The binder, an antibody Fv, covered a patch of a bacterial MmcQ/YjbR family DNA-binding protein where a loop containing proline and glycine ran into a short helix bearing a tryptophan and an arginine. A second helix and several strands completed the surface, mixing hydrophobic side chains with polar ones.

Target sequence: MITPDDFRRLALALPQAVEGAHMGTVDFRCGKIFATLGNPDGAWAMVKLTPDQQEMRVAAEPEIFTPVPGGWGRGGATRLRLAACDEATARGALLDAWRNVAPKKLLGANV

Starting Fv: VH: EVQLVQSGAEVKKPGSSVKVSCKASGGTFNKYEISWVRQAPGQGLEWMGVILLKYGTTNYAQKFQGRVTITADESTSTAYMELSSLRSEDTAVYYCAREGRSSPGEISWGQGTLVTVSS VL: NFMLTQPHSVSESPGKTVTISCTRSSGSIGDDKVQWYQQRPGSAPTTVIYEDDKRLSGVPDRFSGSIDSSSNSASLTISGLKTEDEADYYCQSSDLYTEGDVFGGGTKLTVL

Backbone model:
Amino acid sequence: MITPDDFRRLALALPQAVEGAHMGTVDFRCGKIFATLGNPDGAWAMVKLTPDQQEMRVAAEPEIFTPVPGGWGRGGATRLRLAACDEATARGALLDAWRNVAPKKLLGANV
Amino acid sequence: EVQLVQSGAEVKKPGSSVKVSCKASGGTFNKYEISWVRQAPGQGLEWMGVILLKYGTTNYAQKFQGRVTITADESTSTAYMELSSLRSEDTAVYYCAREGRSSPGEISWGQGTLVTVSS
Amino acid sequence: NFMLTQPHSVSESPGKTVTISCTRSSGSIGDDKVQWYQQRPGSAPTTVIYEDDKRLSGVPDRFSGSIDSSSNSASLTISGLKTEDEADYYCQSSDLYTEGDVFGGGTKLTVL
């Protein structure tokens, strides 16, 4: 179980991650959005995974991860249930999402 | 062949509720999402909400939040949309649309259900 | 959230080419995939283009979709117009923050 503040701390620990908000929903960006917090409500976060990453995480931990309904979810956006998630799982999911949007310069020559 | 068959036309009074059904014939019910879209006479398409059938998760357009409820019954392969506190401007044809999550391009629409709200 | 703006109507002669625009009011048109629907009078909509430029199975190749980042718009192009193409056409995209779908206002195509 992690809190919204735990999720925020983990998201902001990623290189060049910045926090914003839109329509009452907190978002996290590395240029582009890679995660949100508080949508649909305070029990949930969202991570922008690839469809393959989503499929793997939903299958492995269906109590934590659920696809977002609709077009964004078909593209890989995945809801994360904070009450069911531990810190290690959230860190891994956030890293995946951050890597999906981060500029190649930031990922280094090896990526 | 996959078909979406909706319930018949309804006439309702202001302040009441309507529940429209959308039955999927053929295919695996839980592999899809069901969206609801309405169209007032002479007007364009308006998105109302979606249900992800496997997980039961929903999302509603802000305009309808608090008035719309989308549900599904796997045992009958049927999705439902209920709209409450009806007003005359809710007079419209209500469509369900089904989209596959892992079958790109597999999109089908129901025939539409006319709901008329009049005194 | 954003709006998608389409011309109210367009018309063109059989055999010619028409382009229907779909302009996004805020954010980038490239942020979300765009779909196009055809609706003939008295009928339910049908999908013609999904994911910006992909034709649904059975849709003639004279229908094409494209994205123009400089005008922040999507376009549906119909070449070799036939009288059967006369219909209303809607663009649609998705909004990250509401997680919902946004439809354009629709365009009535008349084939004269």
């Amino acid at each position: 179980m992690i809190t919204p503040d735990d999720f925020r701390r983990l998201a902001l620990a990623l290189p060049q991650a910045v926090e914003g908000a839109h329509m009452g929903t907190v978002d996290f960006r590395c240029g582009k959005i890679f995660a949100t917090l508080g949508n649909p409500d305070g029990a949930w976060a969202m991570v922008k995974l690839t469809p393959d990453q989503q499929e793997m995480r939903v299958a492995a931990e269906p109590e934590i991860f659920t696809p977002v309904p609709g077009g964004w979810g078909r593209g890989g956006a995945t809801r994360l249930r904070l009450a069911a998630c531990d810190e290690a799982t959230a860190r891994g999911a956030l890293l995946d999402a951050w890597r999906n949007v981060a500029p190649k310069k930031l990922l280094g020559a090896n990526v | 062949e996959v078909q979406l068959v909706q319930s018949g036309a309804e006439v309702k009074k202001p302040g009441s509720s309507v529940k429209v059904s959308c039955k999927a014939s053929g295919g695996t019910f839980n592999k899809y999402e069901i969206s609801w879209v309405r169209q007032a006479p002479g007007q364009g398409l308006e998105w109302m909400g979606v249900i992800l059938l496997k997980y039961g998760t929903t999302n509603y357009a802000q305009k309808f939040q608090g008035r719309v409820t989308i549900t599904a019954d796997e045992s009958t392969s049927t999705a439902y949309m209920e709209l409450s506190s009806l007003r005359s401007e809710d007079t419209a044809v209500y469509y369900c649309a089904r989209e596959g999550r892992s079958s790109p391009g597999e999109i089908s629409w129901g025939q539409g259900t006319l709901v008329t709200v009049s005194s | 959230n954003f709006m998608l703006t389409q011309p109210h109507s367009v018309s063109e002669s059989p055999g010619k080419t028409v382009t229907i625009s779909c302009t996004r009011s805020s954010g980038s048109i490239g942020d979300d995939k765009v779909q196009w629907y055809q609706q003939r009078p008295g009928s339910a909509p049908t999908t013609v283009i999904y994911e910006d430029d992909k034709r649904l199975s059975g849709v003639p190749d004279r229908f094409s979709g494209s994205i123009d980042s400089s005008s922040n718009s999507a376009s549906l192009t119909i070449s070799g117009l036939k009288t059967e193409d006369e219909a209303d056409y809607y663009c649609q995209s998705s909004d990250l923050y509401t997680e919902g779908d946004v439809f354009g206002g629709g365009t009535k195509l008349t084939v004269l």

Nothing here was measured at the bench: the structures were predicted, and a computed score for the interface decided each outcome. Residues are numbered sequentially along each chain, not by an antibody scheme. Binder residues carry VH or VL, and those without a prefix belong to the target. Each round was compared with the reference, the best design up to that point, initially the starting Fv.

Round 1 made VH Thr57Lys/Thr58Trp in CDR-H2, where both threonines had only grazed the target near Arg79. Computed binding stayed level, and the reference stood. The lysine lay against Thr66 but near the like charge of Arg79, the tryptophan hardly reached Pro69, and VH Leu52 lost its contact with that proline. Small gains and costs may have cancelled.

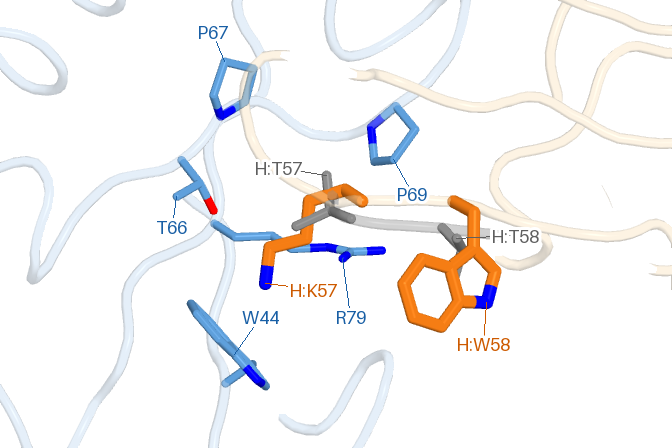
VH Thr57Lys/Thr58Trp beside Thr66, Pro69 and Arg79, with old side chains in gray, new ones in orange and target residues in blue. Here and below, any dashes link polar atoms that lie close in one sampled model; the text counts only contacts that most of the models share.

Round 2 combined VH Tyr55Phe with VL Ser94Lys. The CDR-H2 tyrosine had rested on Val58, Thr66 and Pro67, while the CDR-L3 serine had skimmed Gly71 and Trp72. The pair was predicted to diminish binding and was dropped. Phenylalanine kept the ring's contacts and lysine reached Pro69, Gly70 and Trp72, but VH Glu33 lost its salt bridge to Arg74 and VH Arg101 its hydrogen bond to Gly73. The long lysine may have disturbed the fit, though it was not tested alone.

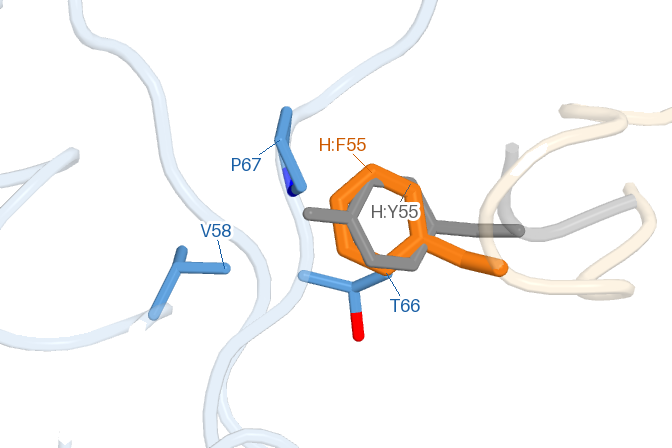
VH Tyr55Phe with Val58, Thr66 and Pro67.

Round 3 tried VL Leu96Phe/Tyr97His in CDR-L3. The leucine had touched Ile33 and Trp72. The tyrosine had lain against His22, Asp27 and Ile33, with hydrogen bonds to Asp27, Arg29 and, through backbone, Asn39. The variant was equivalent by the score and was not kept. Phenylalanine added Thr36, Met46 and Lys48, while histidine kept the Asp27 and Asn39 bonds but missed Arg29. Broader packing perhaps offset that loss.

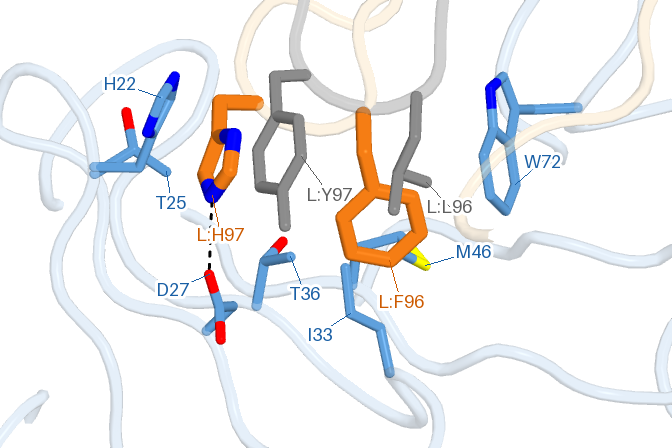
VL Leu96Phe/Tyr97His among His22, Asp27, Ile33, Met46 and Trp72.

Round 4, VL Asp95Arg/Tyr97Asn, replaced the same tyrosine and an aspartate at the edge of Trp72. Computed binding went down, so the reference remained. Arginine made a backbone hydrogen bond to Trp72, but asparagine found no lasting partner, and VL Glu99 let go of Val68 and Arg79. Unlike histidine, asparagine was probably too small to stand in for the ring.

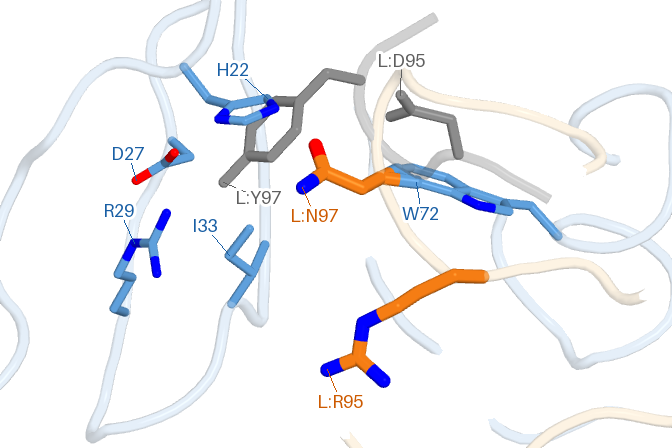
VL Asp95Arg/Tyr97Asn with His22, Asp27, Arg29 and Trp72.

Round 5 made VL Leu96Ala/Glu99Asn, trimming the leucine on Ile33 and Trp72 and replacing a CDR-L3 glutamate that had touched Val68 and paired with Arg79. Predicted binding held steady, and neither change was adopted. Alanine still met Trp72, asparagine still met Val68, and VH Val50 gained Gly70. The salt bridge to Arg79 therefore seemed dispensable.

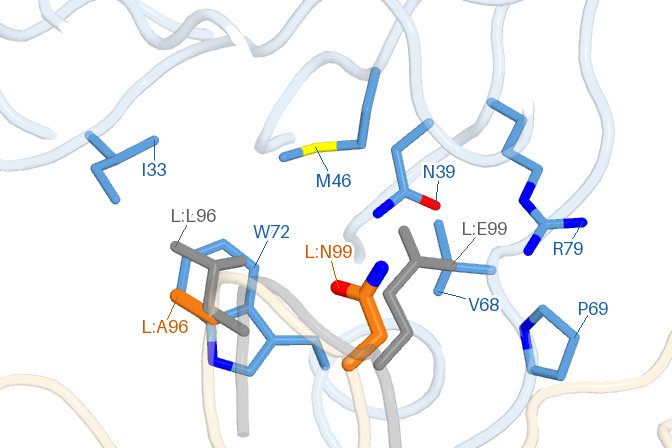
VL Leu96Ala/Glu99Asn near Ile33, Val68, Trp72 and Arg79.

Round 6 introduced VH Thr57Asp/Arg101Phe. The threonine had been marginal, whereas the CDR-H3 arginine had leaned on Arg74 and hydrogen-bonded to Gln54 and the Gly73 backbone. The variant roughly tied with the reference by the score and did not replace it. Aspartate stayed peripheral, and phenylalanine covered Pro67, Gly73 and Arg74, suggesting that ring packing could substitute for those hydrogen bonds.

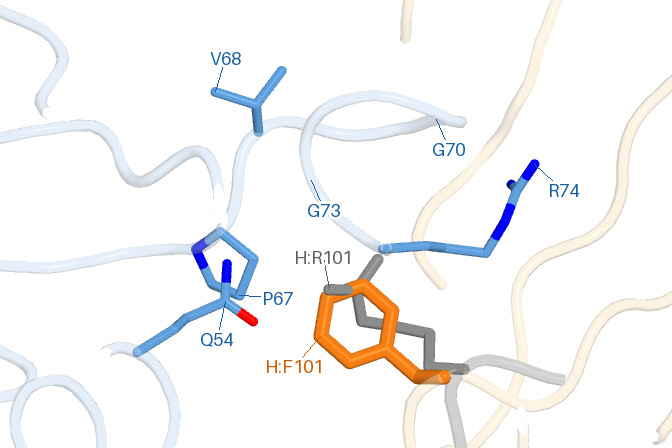
VH Arg101Phe with Gln54, Pro67, Gly73 and Arg74.

Round 7 paired VH Arg101Tyr with VL Glu99Leu, replacing the arginine by Gln54 and the glutamate by Val68 and Arg79. This was predicted to boost binding, and both changes entered the reference. Tyrosine lay over Pro67, Gly73 and Arg74 and hydrogen-bonded to the backbones of Val68 and Gly73. Leucine spanned Val68 and Trp72. Both sites plausibly suited packing more than charge, but this round could not apportion the gain.

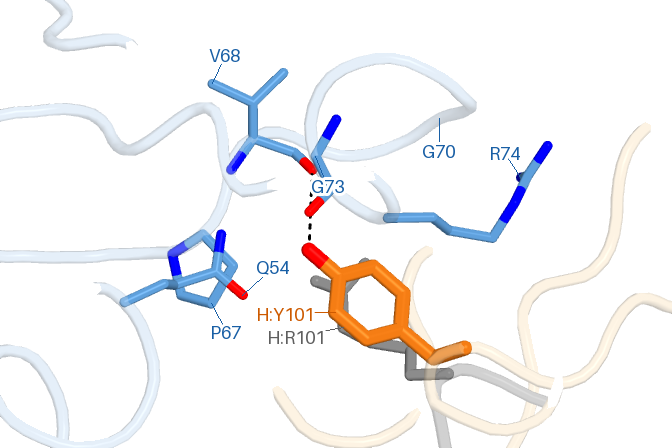
VH Arg101Tyr with Pro67, Val68, Gly73 and Arg74.

Round 8 tested VH Glu99Ala with VL Asp95Ser. This glutamate, in CDR-H3, had both packed against Arg74 and formed a salt bridge with it; the aspartate had merely brushed Trp72. The variant was inferior by the score and was set aside. Alanine scarcely reached Arg74, serine remained marginal, and VL Leu99 lost Trp72. Uncovering Arg74 was one likely cost.

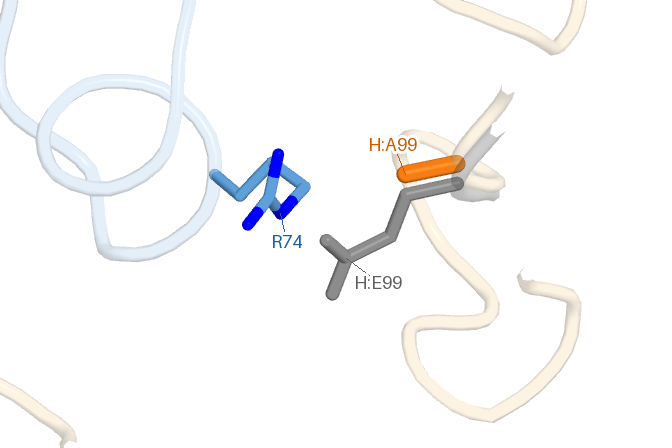
VH Glu99Ala beside Arg74.

Round 9 made VH Glu99Trp/Ser102Arg, changing that same partner of Arg74 and a CDR-H3 serine with no stable contact. Computed binding went up, and the variant became the reference. Tryptophan lay against Arg74, while the new arginine touched Pro51 and hydrogen-bonded to Gln54. VH Tyr101 traded its Val68 bond for one to Gln54, and VH Val50 met Gly70. Aromatic rings can interact favorably with arginine's flat cationic group, so covering Arg74 may have mattered more than opposing its charge, although either change could have supplied the gain.

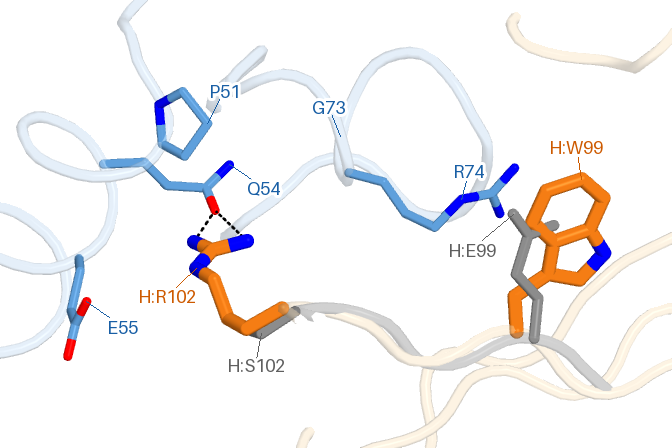
VH Glu99Trp/Ser102Arg with Pro51, Gln54 and Arg74.

Round 10 tried VH Leu52Phe/Tyr101Asp. The CDR-H2 leucine had sat on Pro67 and Pro69, and the tyrosine among Gln54, Pro67, Gly73 and Arg74. Computed binding went down sharply, and the reference stood. Phenylalanine retained both prolines, but aspartate made no steady contact, VH Arg102 lost its Gln54 bond and VH Val50 left Gly70. Replacing a broad ring with a short carboxylate, which is costly to bury, probably did most of the harm.

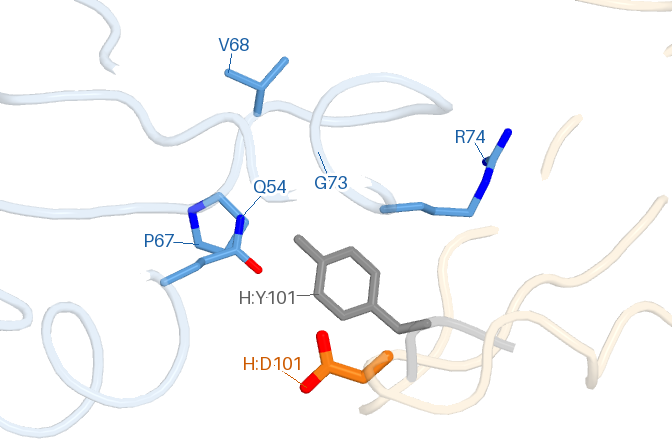
VH Tyr101Asp with Gln54, Pro67, Gly73 and Arg74.

Round 11 joined VH Tyr101Phe to VL Leu96Ile. The tyrosine had hydrogen-bonded to Gln54 and Gly73, and the leucine by now touched Ile33, Thr36, Met46 and Trp72. The pair was superior by the score and was carried forward. Phenylalanine packed against Gln54, Pro67, Gly73 and Arg74 without either bond, and isoleucine kept all but Thr36. The hydroxyl was apparently unnecessary, but the contacts did not explain the gain.

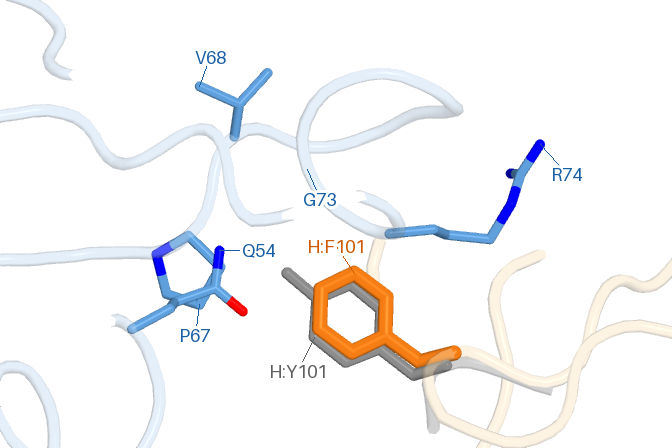
VH Tyr101Phe among Gln54, Pro67, Gly73 and Arg74.

Round 12 made VH Phe101Tyr with VL Leu99Glu, altering the ring between Gln54 and Arg74 and the leucine on Val68 and Trp72. The changes were predicted to diminish binding and were discarded. Tyrosine regained its hydrogen bonds, and glutamate recovered the Arg79 salt bridge while losing Trp72. The added polar contacts perhaps failed to repay the cost of shedding water.

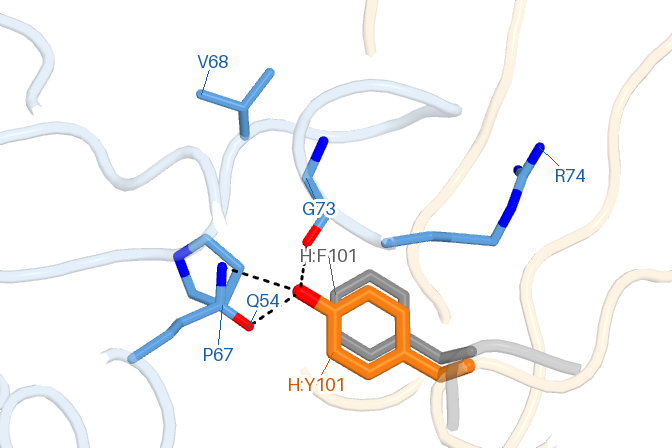
VH Phe101Tyr with Gln54, Pro67, Gly73 and Arg74.

Round 13, VL Leu56Pro/Leu99Glu, changed a CDR-L2 leucine with no steady target contact and, again, the leucine on Val68 and Trp72. The variant was inferior by the score, leaving the reference in place. Proline stayed clear of the target. Glutamate kept Val68 and bonded to Asn39 and Arg79, but once more gave up Trp72, a plausible cause of both declines.

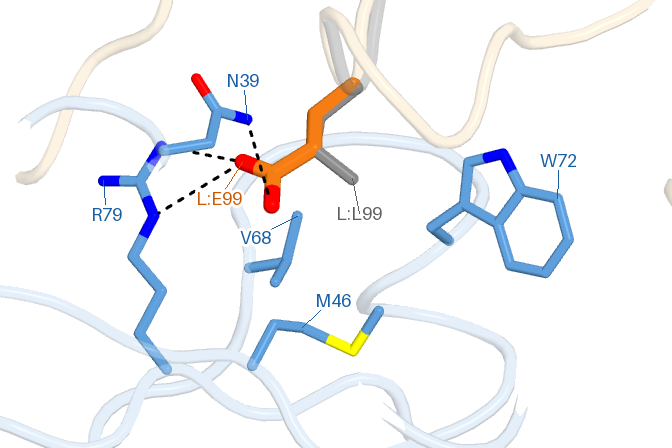
VL Leu99Glu near Asn39, Val68, Trp72 and Arg79.

Round 14 combined VH Trp99Phe, at the ring covering Arg74, with the same outlying VL Leu56Pro. Computed binding was essentially unchanged, and the reference was retained. Phenylalanine also lay on Arg74, so a smaller ring seemed sufficient. The proline's apparent harmlessness here pointed to the glutamate as the liability in round 13.

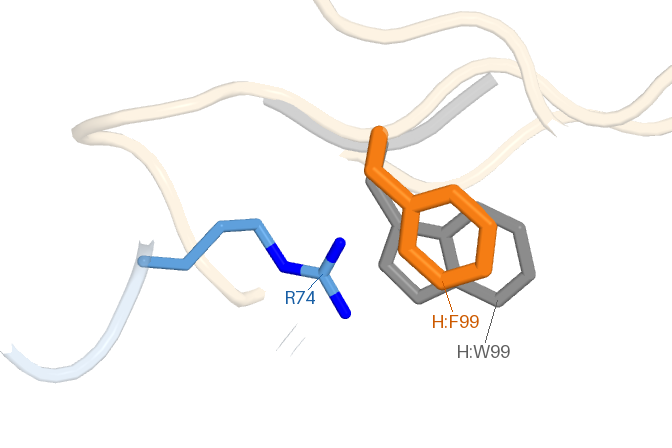
VH Trp99Phe beside Arg74.

Round 16's predecessor aside, round 15 tested VH Arg102Thr with VL Asp32Ser. The arginine had engaged Pro51 and Gln54, and the CDR-L1 aspartate had touched Trp72. The variant was comparable by the score and was not taken up. Serine kept Trp72, threonine held no contact, and VH Tyr55 picked up Thr66. The arginine's bonds thus appeared to add little, hinting that the tryptophan had mattered more in round 9.

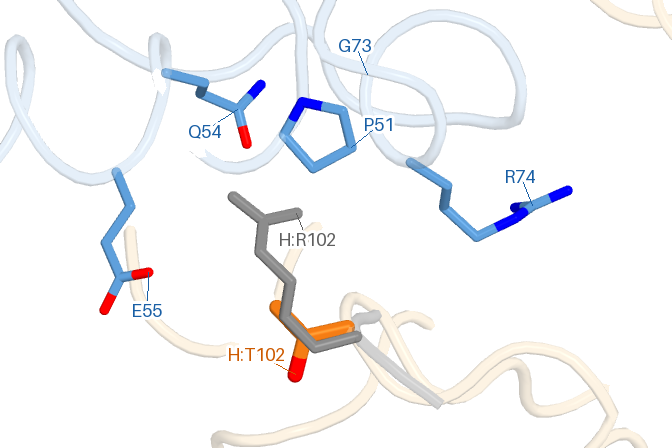
VH Arg102Thr with Pro51, Gln54 and Glu55.

Round 16 paired VH Phe101Gln with VL Asp95Leu. The ring had covered Gln54, Pro67, Gly73 and Arg74, while the aspartate had only skirted Trp72. The pair was predicted to diminish binding greatly and was rejected. Glutamine just grazed Arg74, leucine stayed marginal, and VH Arg102 lost its Gln54 bond. As in round 10, losing the ring was the likeliest cause, this time without any charge in its place.

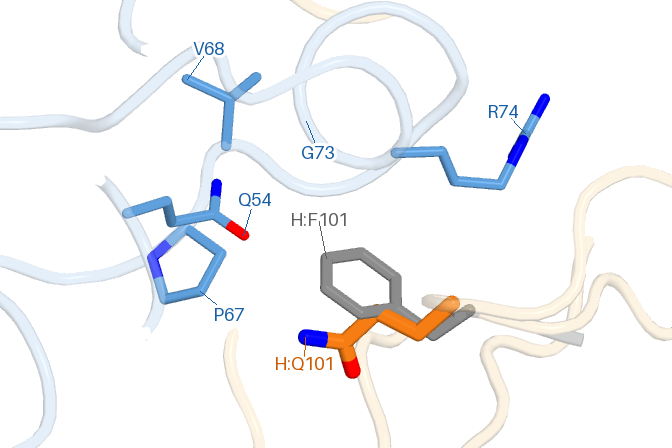
VH Phe101Gln with Gln54, Pro67, Gly73 and Arg74.

The best design overall was that of round 11, carrying VH Glu99Trp/Arg101Phe/Ser102Arg and VL Leu96Ile/Glu99Leu. It was far superior to the start by the score, and its interface was predicted with confidence.

Final Fv: VH: EVQLVQSGAEVKKPGSSVKVSCKASGGTFNKYEISWVRQAPGQGLEWMGVILLKYGTTNYAQKFQGRVTITADESTSTAYMELSSLRSEDTAVYYCARWGFRSPGEISWGQGTLVTVSS VL: NFMLTQPHSVSESPGKTVTISCTRSSGSIGDDKVQWYQQRPGSAPTTVIYEDDKRLSGVPDRFSGSIDSSSNSASLTISGLKTEDEADYYCQSSDIYTLGDVFGGGTKLTVL

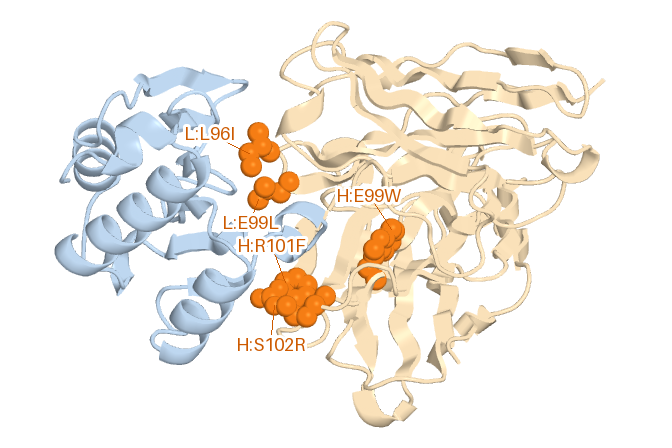
The final complex, with the target in pale blue, the binder in pale orange and side chains that differ from the start as orange spheres.

For this target, the predictions favored an aromatic ring at VH 101 over Pro67, Gly73 and Arg74, tryptophan or phenylalanine at VH 99 against Arg74, and leucine over glutamate at VL 99 beside Val68 and Trp72. They also favored a hydrogen-bonding ring at VL 97 near His22 and Asp27. Around these, the best design kept VH Glu33 paired with Arg74, VH Leu52 and VH Tyr55 on Pro67, and a hydrophobic residue at VL 96, while VH 57, VH 102 and VL 32 appeared tolerant. Since changes always came in pairs, the warnings are inferences: avoid alanine at VH 99, asparagine at VL 97, possibly lysine at VL 94, and above all aspartate or glutamine in place of the ring at VH 101.